# Fitting a nanobody to a Chloroflexota ABM domain

The surface this nanobody covers combines helices, strands and a long loop, with hydrophobic side chains lying among charged and polar ones. It belongs to the target, an ABM domain-containing protein from unclassified Chloroflexota. All structures and binding outcomes here are computed, not measured.

Target sequence: MGENNMVVVQNRITAPASMAERIEHGFGQHSNLNEQPGFVSFKLLKATQAPGVAEDEVLYIASTEWESMEAYEAWRSGDAFARAHSGGQGPMRATLEIFEVKVTR

Starting nanobody: DVQLVESGGGSVQAGGSLRLSCAASGKTISDYIMGWFRQAPGKEREGVAAGPSKYDPAYYADSVKGRFTVSLDNAENTVYLQMNSLKPEDTALYYCAALDLFSLLGSPGGLYYYWGQGTQVTVSS

A model of the two together, with the target as the first chain:
Amino acid sequence: MGENNMVVVQNRITAPASMAERIEHGFGQHSNLNEQPGFVSFKLLKATQAPGVAEDEVLYIASTEWESMEAYEAWRSGDAFARAHSGGQGPMRATLEIFEVKVTR
Amino acid sequence: DVQLVESGGGSVQAGGSLRLSCAASGKTISDYIMGWFRQAPGKEREGVAAGPSKYDPAYYADSVKGRFTVSLDNAENTVYLQMNSLKPEDTALYYCAALDLFSLLGSPGGLYYYWGQGTQVTVSS
Repeated sequence: MGENNMVVVQNRITAPASMAERIEHGFGQHSNLNEQPGFVSFKLLKATQAPGVAEDEVLYIASTEWESMEAYEAWRSGDAFARAHSGGQGPMRATLEIFEVKVTR
Repeated sequence: DVQLVESGGGSVQAGGSLRLSCAASGKTISDYIMGWFRQAPGKEREGVAAGPSKYDPAYYADSVKGRFTVSLDNAENTVYLQMNSLKPEDTALYYCAALDLFSLLGSPGGLYYYWGQGTQVTVSS
């Protein structure tokens, strides 16, 4: 019974240090994410040690946990996810990675 | 979706001032990180200012600090960019943009911004 189909989706965000309060506040606001089927948790992580990050930048990981890949994909493609056109560069850069949870204790 | 419409652009002599407006509809601006961007001919789009919000101070690019001021009017769902002491190098198409931070959780390749059409600012020497 130890089978686990959970996934973790992490967005690695690099931004100017002057935006740190904005980012932390923005992710601290209420969202409908808690109401999504299969959503488990959200954490915003701030790097305290991150090689390769410029002195005037901050690095965050916005991390969500989902009961399954199907739950994540339903949310990603559904009404709760606002779609925007791709734009030019902003002051923040982001890279999304998706992980299967293989071991939990 | 949020829709953004910029206005207030125009031609001005160096040293002059302009105030840009960004009217939002569909959603309230308090739900987003609002930003101002500009693109000069042949150059990449660059961030000029971000915010303010109820909780965070405004951010400014070094090239405009002390000359540009952002403000917002939640009742009018509008963000403003006051541009003072304009220089010819400020000539560009200016865009308003909105970022919902939670949209990043579903974006595999980058940041999403909702963009306006832009308003032209031309500063003559």

Residues are numbered sequentially along each chain, without an antibody numbering scheme. Mutations are always in the binder, and each mutant is compared with its parent, the best design so far.

## The helix face and neighboring strands

What happens when I33V, Y59W, F102L and L104I are made together? The mutant is predicted to bind more tightly, and it becomes the parent. In CDR1, valine keeps isoleucine's contact with target R22. In CDR2, the larger tryptophan still rests on target P16 and also reaches P91. In CDR3, L102 stays on target F27 but leaves S31, while I104 keeps a backbone hydrogen bond to target N11 and now packs against N11, I13 and F27. Broader hydrophobic packing may explain the gain, though no single mutation can claim it.

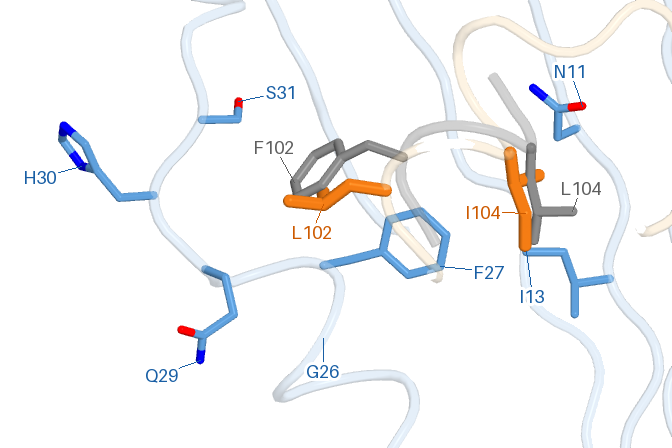
F102L and L104I near target N11, I13, F27 and S31, with old side chains in gray, new ones in orange and target residues in blue. Throughout, dashed lines are the polar contacts of just the one model drawn; the text goes by what most predictions agree on, which may be fewer bonds.

Can CDR1 take a polar side chain, V33Q? This is predicted to weaken binding. Valine lies against target R22, whereas glutamine only grazes M19, R22 and M92. A compact nonpolar group probably suits the spot better than a flexible amide.

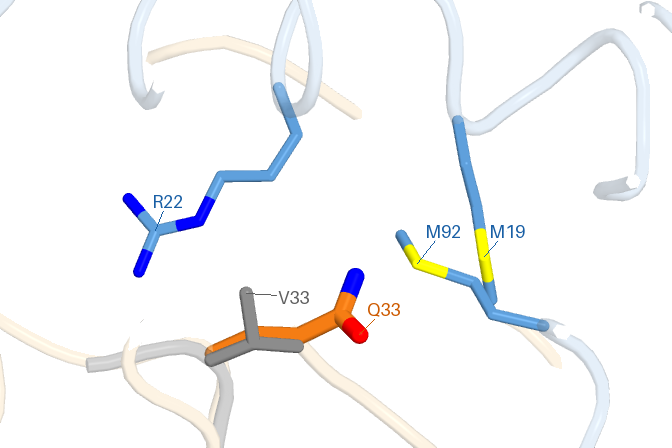
V33Q beside target M19, R22 and M92.

How does the binder respond to Y55K with L105D? The pair is predicted to be severely damaging, and no reliable complex emerges. In the parent, CDR2's Y55 lies along target E21, R22 and H25 and hydrogen-bonds to H25, while CDR3's L105 nestles among target F27, F42, T64 and W75. Burying a charge in that largely aromatic pocket is likely to be costly, but losing the tyrosine may matter too.

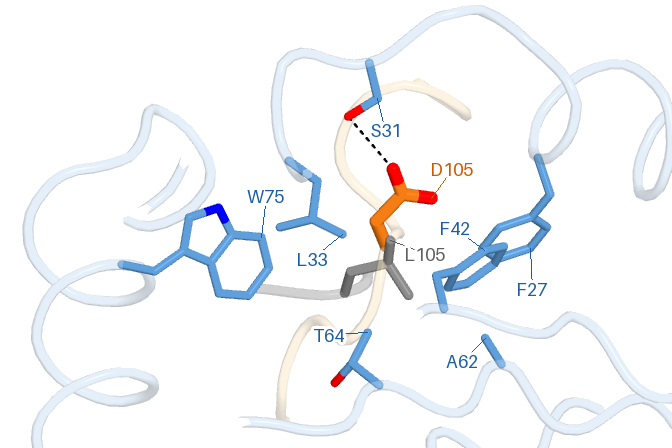
L105D with target F27, F42, T64 and W75.

What about adding tyrosines to CDR2 through P52Y and D56Y? The mutant underperforms in silico. P52 only skims target R22, and its replacement finds no lasting contact. D56 touches target M19 and forms a salt bridge with R22; Y56 rests on E21 instead. Binder Y55 also loses its hydrogen bond to target H25, suggesting that the added bulk unsettles the loop.

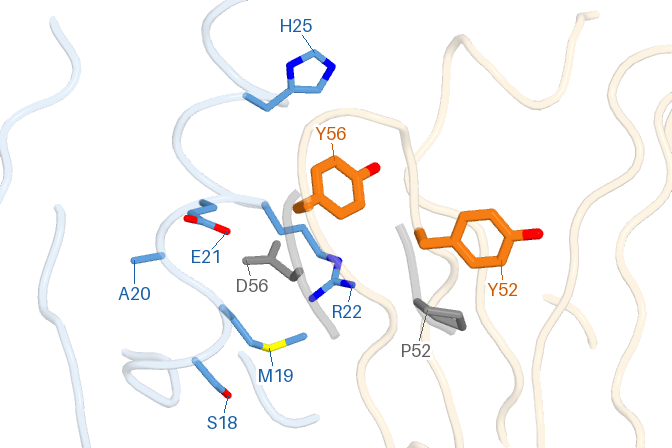
D56Y and P52Y near target M19, E21, R22 and H25.

How does an aromatic ring fare in CDR3, as L101Y? It is predicted to weaken binding sharply, leaving the binder's placement uncertain. The parent's leucine fits between target R22, F27 and M92. That space may be too tight for a rigid ring, or too nonpolar for its hydroxyl.

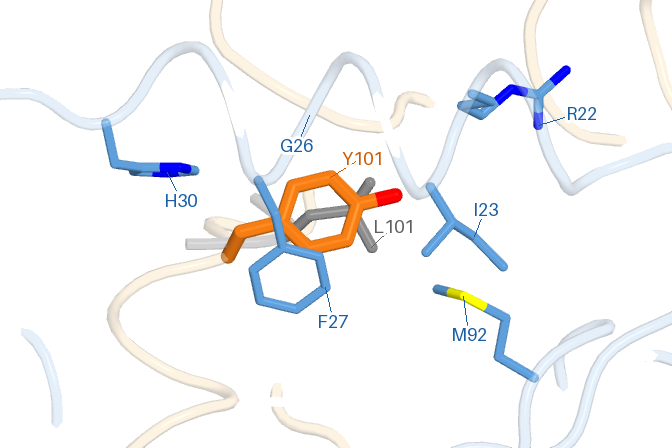
L101Y among target R22, F27 and M92.

What follows from D56N together with Y113L? The combination is expected to hurt badly, and yields no dependable model of the complex. Asparagine lacks the charge that pairs D56 with target R22. In CDR3, Y113 lies against target G87 and shares a backbone hydrogen bond with H85. Leucine could in principle keep that bond, but it lacks the flat ring. Either mutation could be responsible.

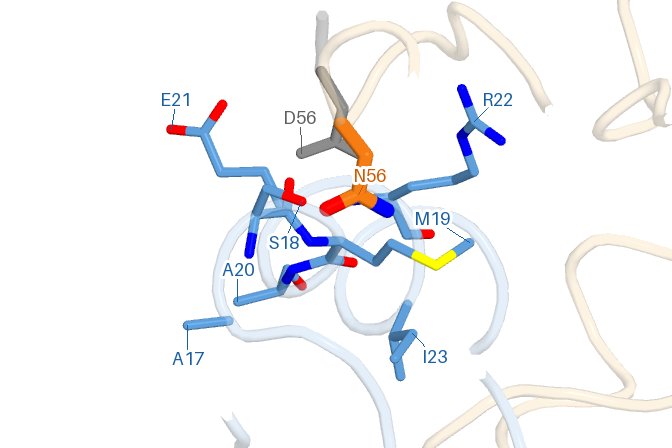
D56N near target M19, E21 and R22, with the mutant laid onto the parent's pose.

## CDR3 and the long target loop

What do Y55E, G106Y, L111Q and Y113T do as a set? The mutant is predicted to bind more weakly. Y106 packs against target Y72, W75, R76 and F81, which glycine hardly reaches, and its backbone hydrogen-bonds to R76. However, E55 trades the tyrosine's contacts for a negative charge near target E21. Q111 gives up leucine's packing on target M92, R93 and A94, and T113 loses the backbone bond to H85. These losses appear to outweigh the new packing.

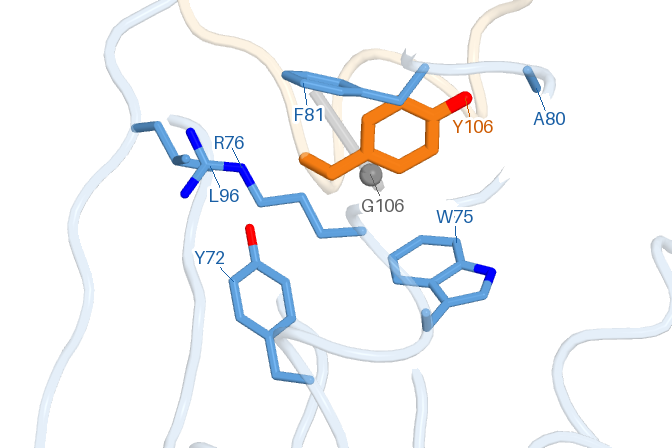
G106Y beside target Y72, W75, R76 and F81.

What if Y55Q comes with G109I, G110L and Y114E? These mutations are predicted to be highly damaging, with no convincing bound arrangement. Glutamine removes the ring lying along target E21, R22 and H25. In the parent, G109 sits lightly by target A94 and L96, and G110 bonds backbone to backbone with A94, so larger residues could crowd that strand. Y114 only brushes target A80 and R83. The individual effects cannot be separated.

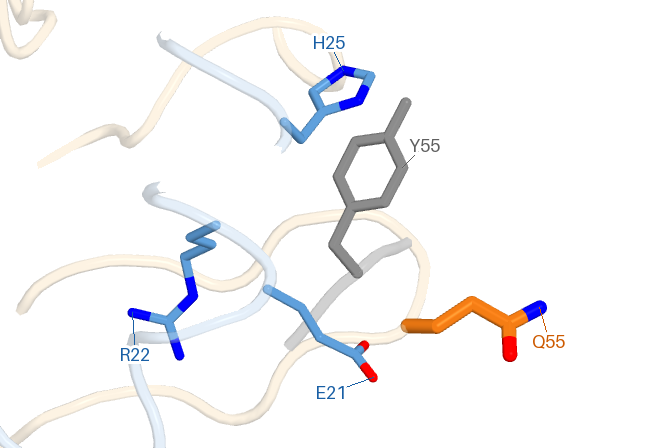
Y55Q beside target E21, R22 and H25.

How do S30D in CDR1 and P108G in CDR3 fare? They are predicted to strengthen binding, and both pass into the new parent. S30 has no persistent target contact, whereas D30 hydrogen-bonds through its backbone to target R22. Glycine gives up proline's packing on target F81 and only skims R76 and L96. Binder D56 loses its salt bridge, and binder I104 and G110 lose their backbone bonds to the target. The contacts alone do not explain the improvement.

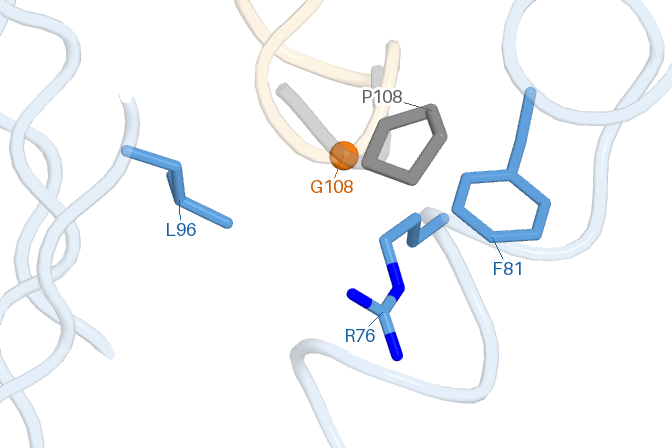
P108G near target R76, F81 and L96.

## The aromatic pocket and its surroundings

How does the pocket receive histidine, in L105H? The mutant is predicted to bind far more weakly. Histidine keeps target T64 and W75, reaches V9, N11, A62 and L96, and forms hydrogen bonds involving A62 and Y72. Yet it abandons leucine's contacts with target F27 and F42, while binder I104 slips off F27 and binder L101 off M92. New polar bonds seem a poor exchange for this hydrophobic fit.

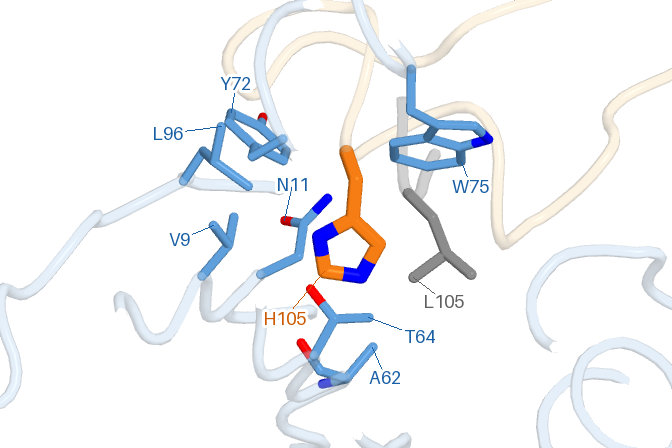
L105H among target V9, N11, A62, T64, Y72, W75 and L96.

What is the effect of Y55R with G110P? The pair is expected to hurt greatly, and the binder has no well-defined placement. Arginine could pair with target E21, but it also brings positive charge near R22 and replaces the ring against H25. G110 makes no stable target contact in this parent, yet proline would stiffen the loop and remove a backbone hydrogen-bond donor. Either change might account for the result.

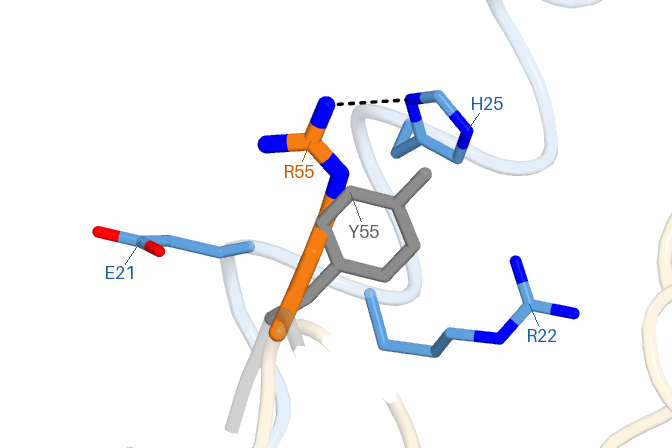
Y55R beside target E21, R22 and H25.

Can CDR3 absorb L102R, I104A, Y112D and Y113F at once? This mutant underperforms by a wide margin in silico and gives no trustworthy complex. Arginine puts a charge where leucine meets target F27 and Q29, and alanine is probably too short to replace isoleucine against N11, I13 and F27. Y112 rests on target A84, and Y113 only grazes H85. Lost hydrophobic cover around target F27 is one plausible cause.

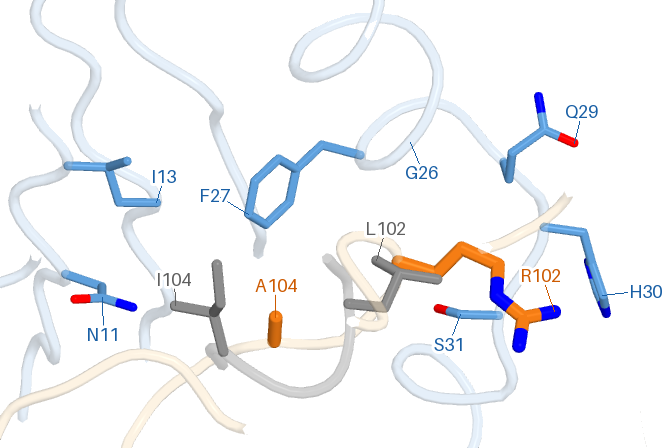
L102R and I104A near target N11, I13, F27 and Q29.

What comes of pairing L101V with S107Y? The mutations are predicted to weaken binding greatly, and no credible pose is found. Valine is shorter than leucine and may fail to span target R22, F27 and M92. Tyrosine also adds bulk where serine lightly touches target F81, so the shortening cannot take the blame alone.

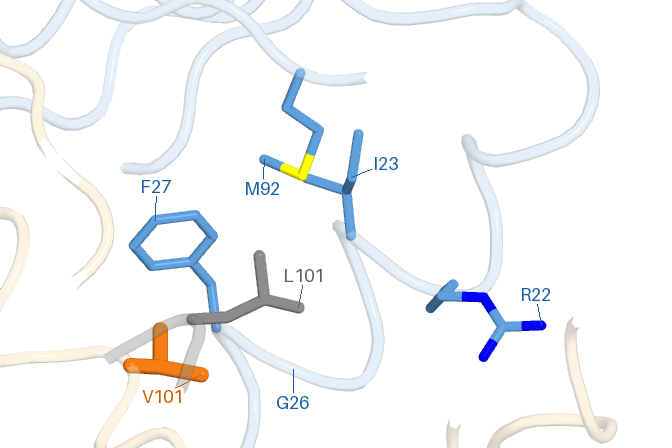
L101V among target R22, F27 and M92.

How do Y32L, L105I, Y112L and Y113F perform together? They are predicted to be damaging. In CDR1, L32 preserves the backbone bond to target R22. L112 keeps target A84 and adds F81, and F113 remains in only light contact. I105 holds target F42 and W75 but loses F27 and T64, hinting that the pocket senses where a side chain branches, although this mutant does not isolate that effect.

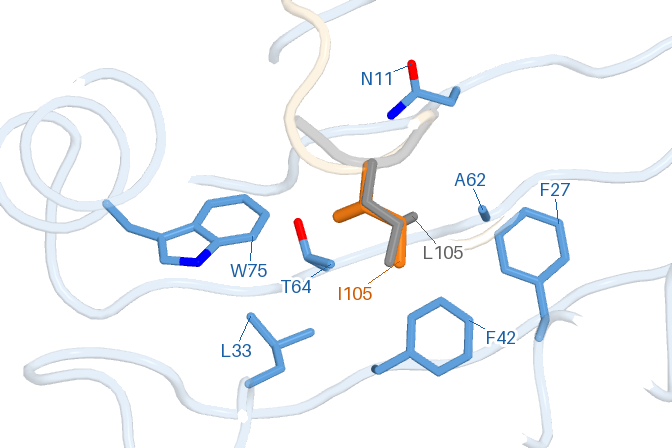
L105I with target F27, F42, T64 and W75.

What does the single mutation L101M do? It is predicted to be tolerated, performing about as well as the parent, which is retained. Methionine keeps target F27 and M92 and exchanges R22 for I23 and G26, while binder D56 regains its salt bridge to target R22. A flexible nonpolar chain apparently fills this space as well as leucine does.

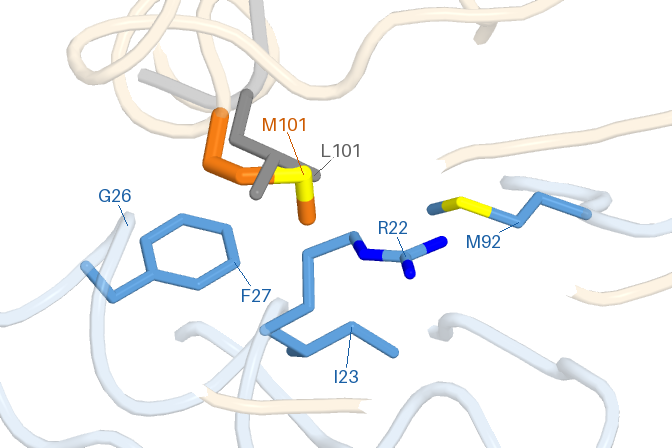
L101M among target R22, I23, G26, F27 and M92.

## Where CDR3 meets strand and loop

What happens with I104S and Y113F? The mutant is predicted to bind much more weakly. Serine just brushes target N11, giving up isoleucine's packing on N11, I13 and F27. Position 113 touches the target loop only lightly with either ring. Binder L101 also loses target M92, and framework R45 loses its backbone bond to target Q89. The missing isoleucine seems the likelier cause, though it is not tested alone.

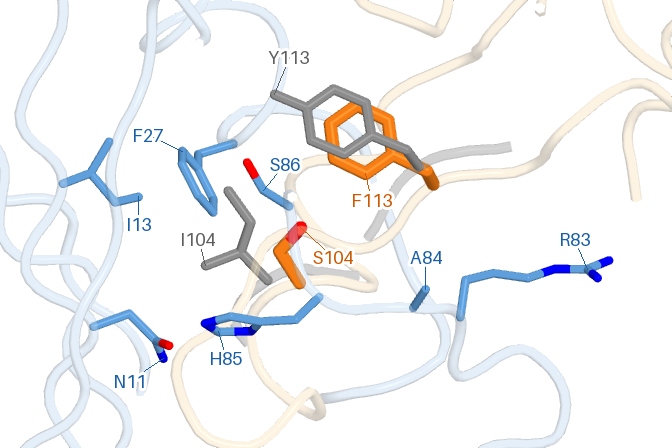
I104S and Y113F with target N11, I13 and F27 and the stretch from R83 to S86.

What does a small amide do in place of a ring, in Y112N? The mutant outperforms its parent in silico and replaces it. Tyrosine presses on target A84, while asparagine only skims F81, A82 and A84. Nearby, binder G110 recovers its backbone hydrogen bond with target A94. The smaller residue may let CDR3 settle against the strand, although that bond also appears in a mutant that fares worse.

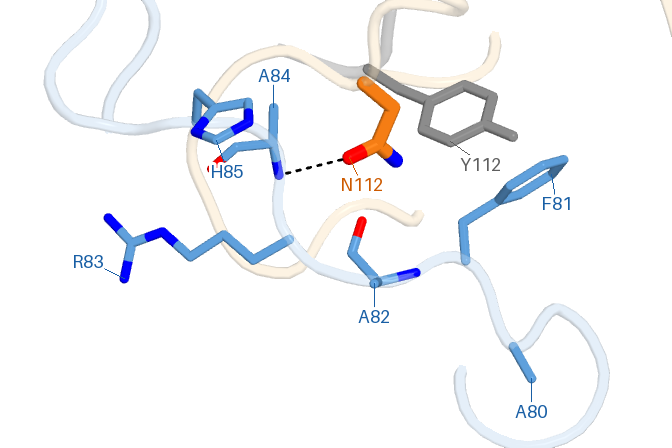
Y112N near target F81, A82 and A84.

How does the binder fare with Y32F, I104N, L105Y and G109D? The set is predicted to be strongly damaging. F32 and N104 make backbone bonds to target R22 and N11, respectively, but asparagine loses isoleucine's packing. Y105 retains target F27 and F42 and extends to L33, T64 and W75. D109 grazes target H85, whereas glycine lies by N11, A94 and L96. Framework F37 and E44 also lose their contacts with target G90 and Q89, so a fuller pocket seems unable to offset disruption elsewhere.

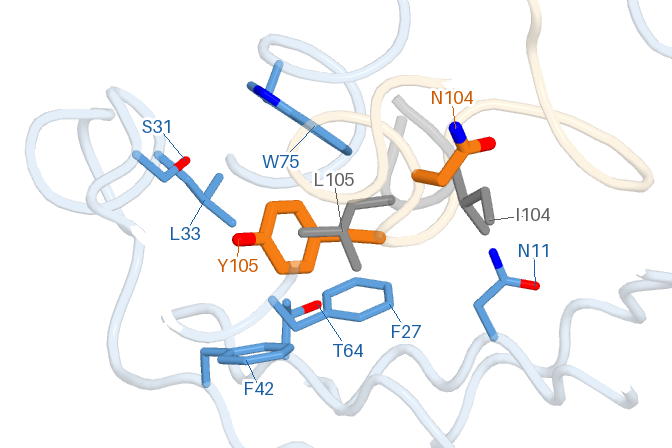
L105Y and I104N with target N11, F27, L33, F42, T64 and W75.

## The whole interface

The best design carries S30D, I33V, Y59W, F102L, L104I, P108G and Y112N. It is predicted to bind far more tightly than the starting nanobody, and its interface is modelled with confidence.

Best design: DVQLVESGGGSVQAGGSLRLSCAASGKTIDDYVMGWFRQAPGKEREGVAAGPSKYDPAWYADSVKGRFTVSLDNAENTVYLQMNSLKPEDTALYYCAALDLLSILGSGGGLNYYWGQGTQVTVSS

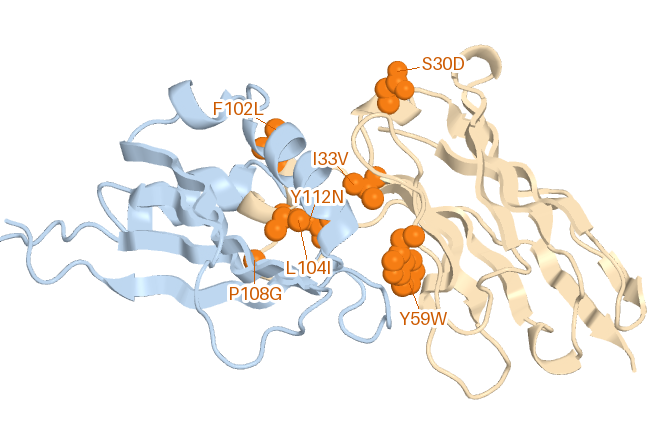
The whole final complex, with the target in pale blue, the binder in pale orange and side chains that differ from the start as orange spheres.

The predictions favor a hydrophobic CDR3 gathered around target F27. Binder position 101 suits leucine or methionine, and position 105 does best with leucine against target F27 and F42. Binder L102 and I104 complete the cluster, with I104 also covering target N11 and I13, though evidence for these two comes from combined mutations.

On the target helix, the models favor a small nonpolar residue at binder position 33 against R22, and tyrosine at binder position 55 along E21, R22 and H25. Every mutant that replaces Y55 or D56 fares worse, always with other mutations present, yet the D56 salt bridge itself appears dispensable. Binder W59 covers target P16 and P91, binder L99 and L111 meet target M92, and framework E44, R45 and G47 hydrogen-bond to target Q89. Asparagine is preferred to tyrosine at binder position 112.

The clearest substitutions to avoid are glutamine at binder position 33, tyrosine at 101 and histidine at 105. Less directly, the predictions discourage charges in the hydrophobic cluster, small or polar residues at 104, and replacing the glycines at 109 and 110. Throughout, a well-matched shape appears to count for more than added contacts.